# Design review: a minibinder for an archaeal EVE domain-containing protein

Target, an EVE domain-containing protein from unclassified Candidatus Bathyarchaeota: MFPAGYILRIKHREWVQQVFDSMSYYTSIYRKWATGQIIIFAHKTDKGDSFIGFGIIGTTREFADLSEEEKRLCEQHGWKTAIDLTFMKKFSKPLPVKETFLAETLRRGKFLHGLALDDSQIRELLSQAGE

Starting design, a 79-residue minibinder: NDFIDDQLKKFFSDSSAEIIKDIFISVLKDFYDYLEKNGDPFDEDLFESLKDWLKDNGYSVTEFELEFFLELFLELFIQ

The site had two adjoining parts. Binder helix 2 lay across a largely hydrophobic surface formed by target G36, I38, F54, I56 and I122, with target D119 and R123 providing charge. The binder's short strand and its flanking residues ran alongside target T86 to K90, pairing through backbone hydrogen bonds. Target F87 linked the two parts, touching helix 2, the strand and helix 4 of the binder.

All structures and outcomes here were computed, with each verdict resting on a prediction of the interface and none on an experiment. Each step was made on the best design so far, called the parent, and compared with it. Residues belong to the binder unless marked as the target's.

## Helix 2 and the contacts around target T86

Step 1, S16->A + I19->L + I23->V, gave a poorer predicted binder. In the parent, S16 hydrogen-bonded to the backbone of target G36, I19 lay against target I38, D119, I122 and R123, and I23 met target F54 and F87. The variant could not be placed reliably on the target, so its contacts were unknown. Losing a hydroxyl while reshaping the hydrophobic face may have unseated the helix, but no single change could be blamed.

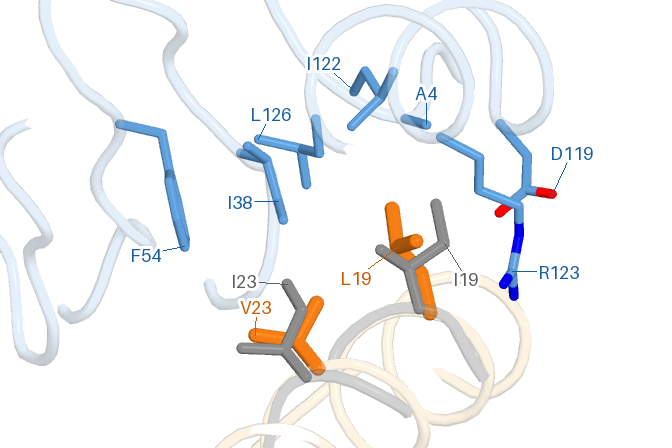
I19->L and I23->V near target I38, F54, I122 and R123, with old side chains in gray, new ones in orange and target residues in blue. Here and below, any dashes link polar atoms that lie close in one sampled model; the text goes by what most predictions agree on, which may be fewer bonds.

Step 2, D14->N + T62->K, produced a better predicted binder, which became the parent. Position 14 had no lasting target contact in either form. K62 rested on target M23 and T86 as threonine had, although the backbone hydrogen bond with target T86 dropped out of this model. Both changes made the binder less negative, but the contacts did not explain the gain.

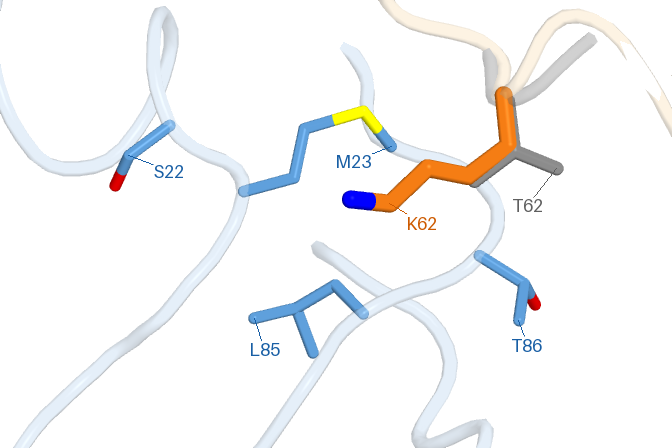
T62->K beside target S22, M23, L85 and T86.

With E65->T in step 3, the design was a better predicted binder, and the change was carried forward. The glutamate in helix 4 had simply leaned on target T86, whereas threonine hydrogen-bonded to both its side chain and its backbone. A short hydroxyl-bearing residue probably suited this polar spot better than a long, flexible acid.

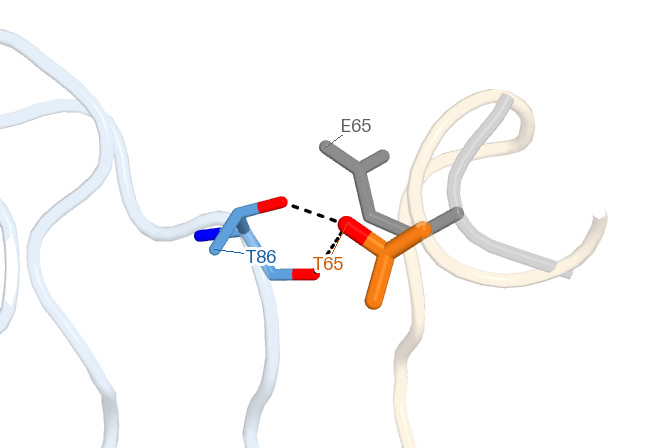
E65->T next to target T86.

## The surface around target G36 and I56

Step 4 made I20->M and yielded a poorer predicted binder. Both residues sat against target G36 and I56, so no lost contact accounted for the result. The compact, branched isoleucine may have fitted this patch more closely than methionine, which also gives up more freedom when buried.

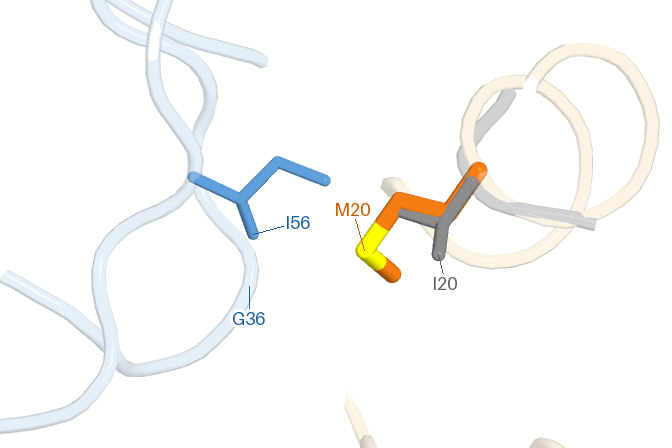
I20->M against target G36 and I56.

F12->V, in step 5, left the design a poorer predicted binder. From the loop before helix 2, the parent's F12 reached target T35, I56 and T86, while valine only grazed target T35 and G36. The hydrogen bond from T65 to target T86 also disappeared. Valine was probably too short to span these surfaces, and its effect seemed to spread to helix 4.

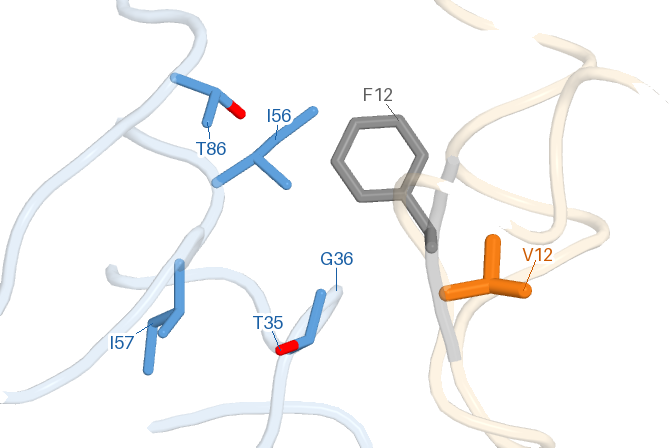
F12->V among target T35, G36, I56 and T86.

Step 6, S15->G + I78->L, gave a comparable predicted binder, and the parent stayed. Position 15 made only glancing contact around target F2, T35 and G36 before and after, and position 78 in helix 4 remained off the interface. S16 gained a backbone-to-backbone hydrogen bond with target G36, without evident benefit overall.

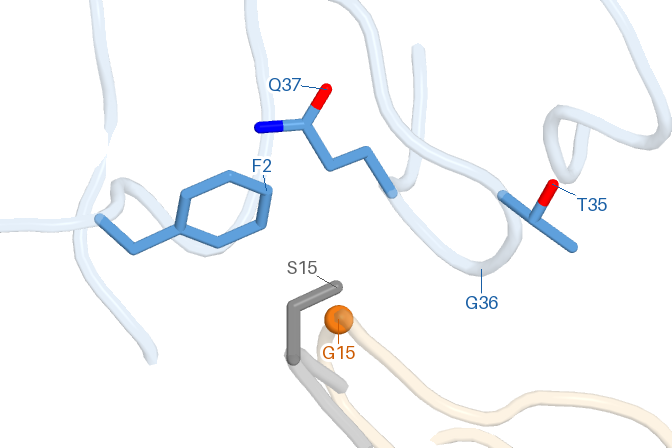
S15->G near target F2, T35, G36 and Q37.

## Helix 2 between target F87 and R123

In step 7, F24->I resulted in a poorer predicted binder. The phenylalanine ring had lain against target I56 and F87, and isoleucine held on to neither. Neighbouring I23 also exchanged target F87 for target L126. Hydrophobicity alone appeared insufficient at position 24, which probably needed the reach and broad face of the ring.

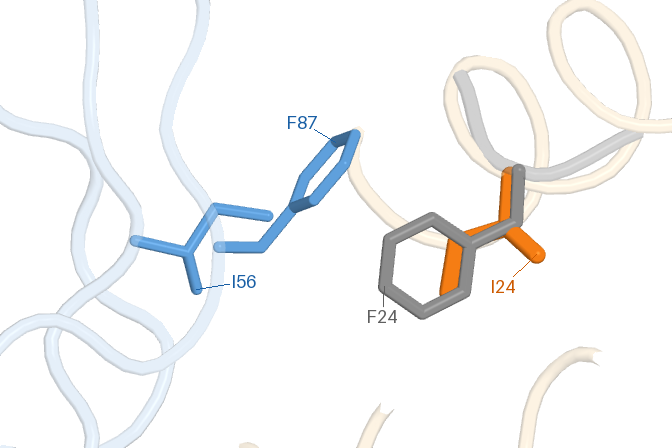
F24->I opposite target I56 and F87.

Step 8 combined I19->L + D22->Q + F24->Y, and predicted binding was about unchanged, so none was kept. L19 retained target I38, I122 and R123 but left target D119. Q22 replaced the salt bridge to target R123 with a hydrogen bond. Y24 covered target I56 and F87 as phenylalanine had, and V27 gained contact with target F87. Each replacement preserved much of the old role, which may explain the tolerance, although gains and losses could have cancelled.

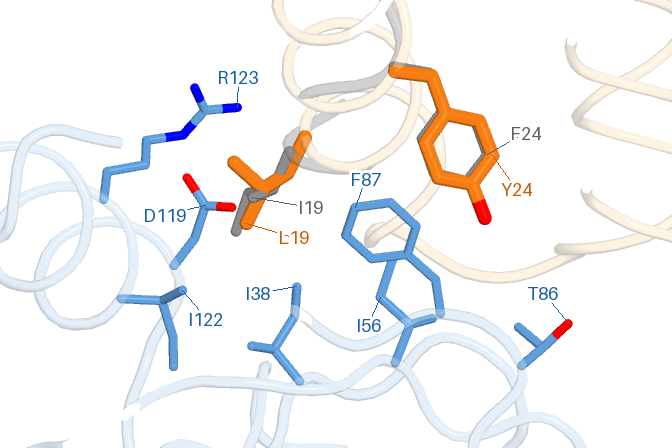
I19->L and F24->Y with target I38, I56, F87, I122 and R123.

A poorer predicted binder came from step 9, S13->N + S15->A + D22->N. N13 lost serine's faint contact with target T35 and G36, and A15 stayed peripheral. N22 no longer engaged target R123, and new contacts from N14 to target G36 and the backbone of target T35 did not compensate. Since the longer glutamine had still reached the arginine in step 8, losing that link was a plausible cause, though it was not tested alone.

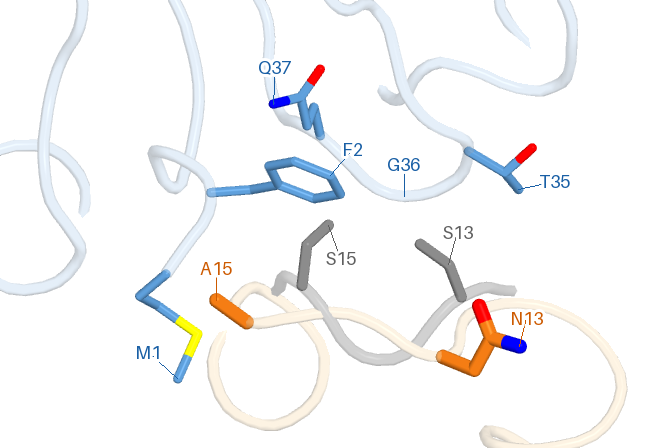
S15->A and S13->N near target F2, T35, G36 and Q37.

## The aromatic residues facing target T35, I56 and F87

Step 10, F12->M + Y59->F + F69->Y, made a poorer predicted binder. F59 in the strand still lay on target F87 and K89, and Y69 in helix 4 still met target F87. M12, however, only brushed target T35 and G36, and T65 lost its hydrogen bond to target T86. The resemblance to step 5 pointed to position 12, without clearing the other changes.

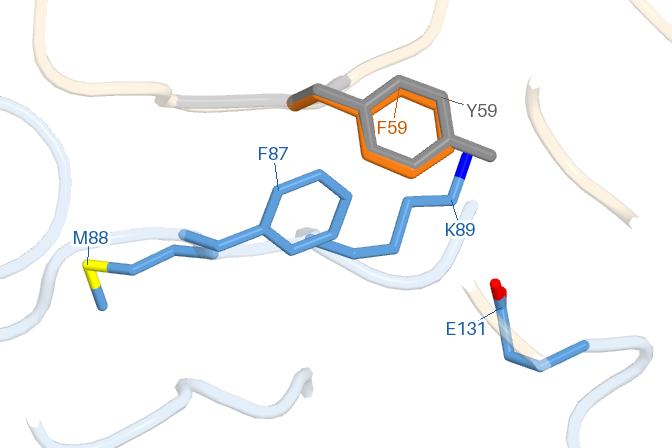
Y59->F beside target F87, M88, K89 and E131.

After F24->H in step 11, the design was a far poorer predicted binder. Histidine scarcely reached target I56 and lost target F87. The bond from T65 to target T86 went too, although F64 came to rest on that residue. Taken with the isoleucine and tyrosine variants, this suggested a need for a large, mostly nonpolar ring. The smaller, polar imidazole would be costly to bury between hydrophobic side chains.

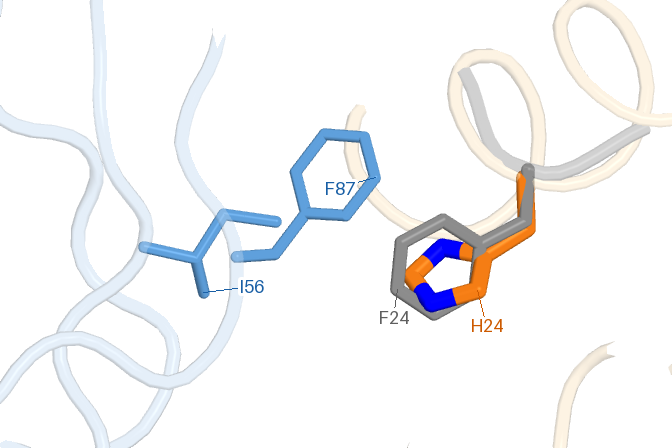
F24->H opposite target I56 and F87.

Step 12, F12->R, gave a predicted binder on a par with the parent and was not adopted. Arginine kept contact with target T35 while giving up target I56 and T86, and this time T65 did not lose its hydrogen bond. An aromatic ring was therefore not essential here. A long side chain able to lie along target T35, perhaps with its charge in solvent, seemed sufficient.

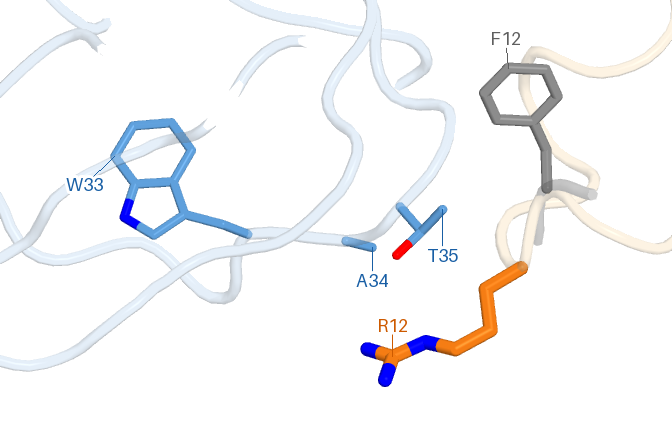
F12->R near target W33, A34 and T35, with the old binder laid onto the new pose.

## The helix 2 face and the surrounding scaffold

Step 13 introduced I19->L + L54->F + L66->T, giving a better predicted binder that became the parent. L19 kept target I122 and R123 but left target I38 and D119. The new F54 in binder helix 3 lightly touched target F87, and T66 had no stable target contact. Elsewhere, I23 moved from target F87 to target L126, and S60 settled against target M88.

A small reseating of the binder may have produced the gain. I19->L had also appeared in a poorer and a comparable combination, so it could not be credited alone, and neither could its partners.

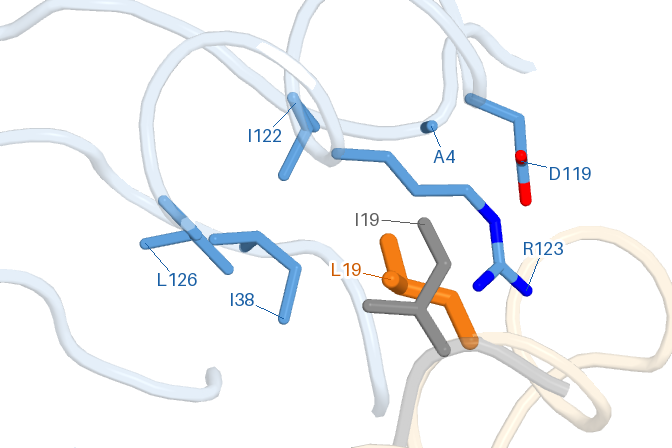
I19->L among target I38, D119, I122, R123 and L126.

I20->V in step 14 left predicted binding much the same, and isoleucine stayed. Valine still covered target G36 and I56, although F12 lost contact with target G36 and S60 no longer nestled against target M88. Set beside methionine in step 4, this suggested that branching close to the backbone mattered more than length at position 20.

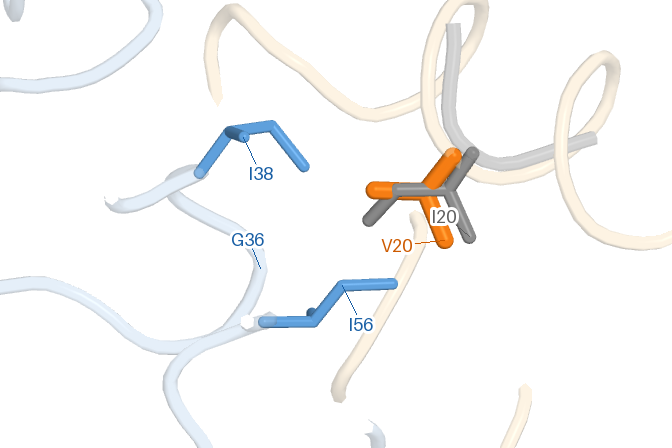
I20->V against target G36, I38 and I56.

Step 15, L8->I + L72->I, produced an equivalent predicted binder and was not retained. These positions, in helices 1 and 4, had no persistent contact with the target before or after. Exchanging leucine for its isomer presumably disturbed the scaffold little.

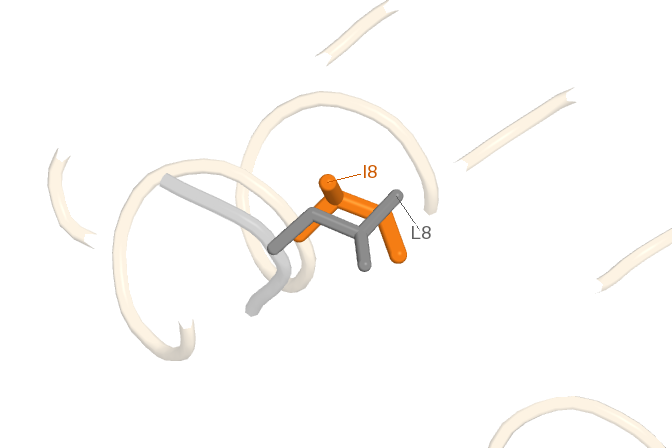
L8->I, with no target residue close enough to be drawn.

With D6->R + F69->A in step 16, the design was neither a better nor a poorer predicted binder, and the parent stood. Position 6 remained off the interface. A69 lost the ring's contact with target F87, and F12 left target T35, but V27, binder F54 and T65 all closed in on target F87. These neighbours may have made up for the missing ring.

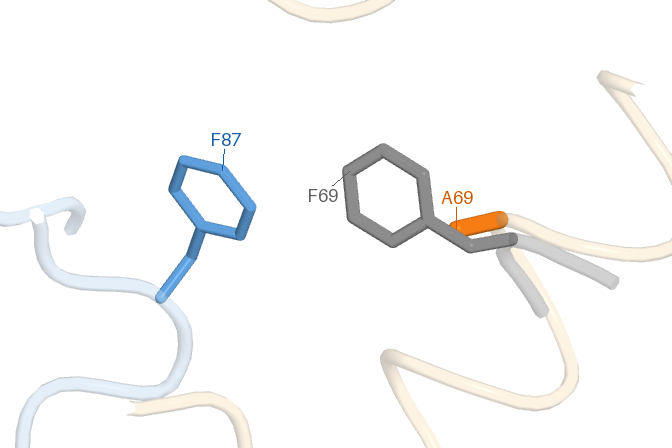
F69->A beside target F87.

Step 17, D40->I, made no appreciable difference to predicted binding and was set aside. Neither residue at this loop position engaged the target consistently, so the added hydrophobic surface apparently had nothing there to bind.

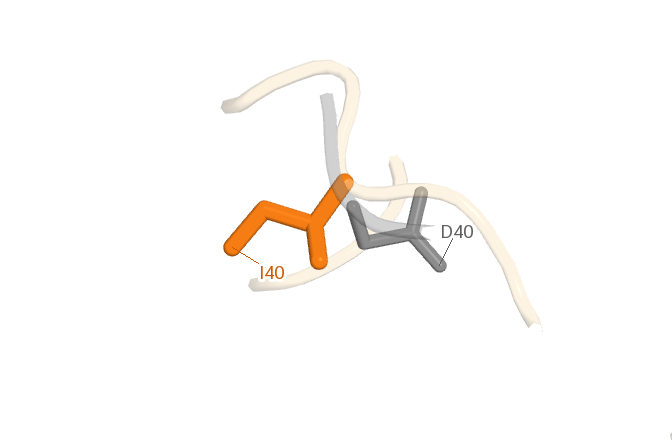
D40->I, with no target residue near enough to appear.

## The loop before helix 2 and the paired strand

Step 18, F12->L + Y59->V, gave a far poorer predicted binder. The parent's F12 touched target T35, G36, I56 and T86, and leucine held none of them, though F11 moved onto target T35 and T86. V59 still met target F87 and K89, but S60 stopped packing against target M88. Hydrogen bonds from S16 to target G36 and from the N57 backbone to target K89 were also lost. Both parts of the interface seemed to loosen, with each change's share unresolved.

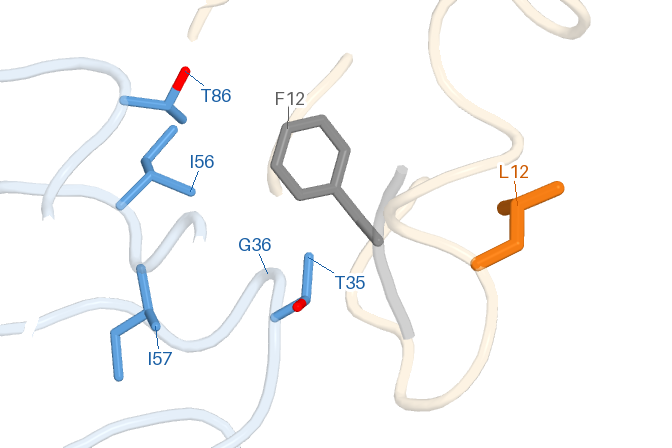
F12->L among target T35, G36, I56 and T86.

In step 19, F12->L + L19->K + S60->Q made the design a far poorer predicted binder. L12 retained only target G36. K19 still lay on target I122 and R123, but put a positive charge beside the arginine. Q60 kept the backbone pairing with target M88 and rested on target F20 and M23, yet lost serine's hydrogen bond to the backbone of target F20. S16 also lost its bond to target G36, and I23 left target L126. Any of the three changes could have contributed.

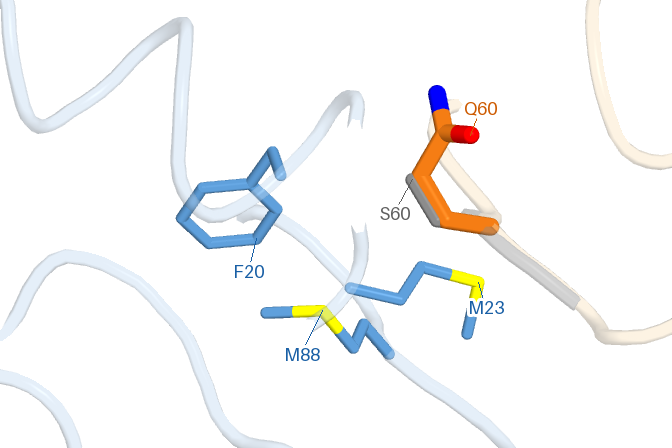
S60->Q beside target F20, M23 and M88.

## The whole interface

The best design came from step 13 and carried D14->N + I19->L + L54->F + T62->K + E65->T + L66->T. It was a far better predicted binder than the start. Its interface was modelled with confidence and included the backbone pairing of K62 with target T86.

Final sequence: NDFIDDQLKKFFSNSSAELIKDIFISVLKDFYDYLEKNGDPFDEDLFESLKDWFKDNGYSVKEFTTEFFLELFLELFIQ

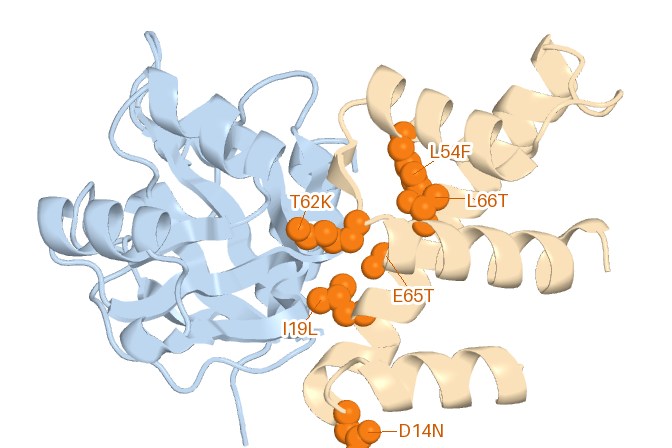
The final complex, with the target in pale blue, the binder in pale orange and side chains that differ from the start as orange spheres.

Along helix 2, the predictions favored a compact, branched residue, isoleucine or valine, at position 20 over target G36 and I56. At position 24 they favored phenylalanine against target I56 and F87, with tyrosine tolerated in combination. The best design also had aliphatic L19 and I23 on the hydrophobic surface, S16 bonded to the backbone of target G36, and D22 paired with target R123.

Along the strand, they favored intact backbone pairing with target T86, M88 and K90, supported by Y59, a small hydroxyl at S60, and V61. Threonine at position 65, hydrogen-bonded to target T86, was the only gain traced to a single change. Position 12 did best with phenylalanine or arginine, both of which rested on target T35, while F69 appeared dispensable when its neighbours covered target F87.

The predictions argued against valine at 12, methionine at 20, and isoleucine or especially histidine at 24. With less certainty, because the changes came in groups, they also disfavored leucine or methionine at 12, lysine at 19, asparagine at 22, valine at 59 and glutamine at 60.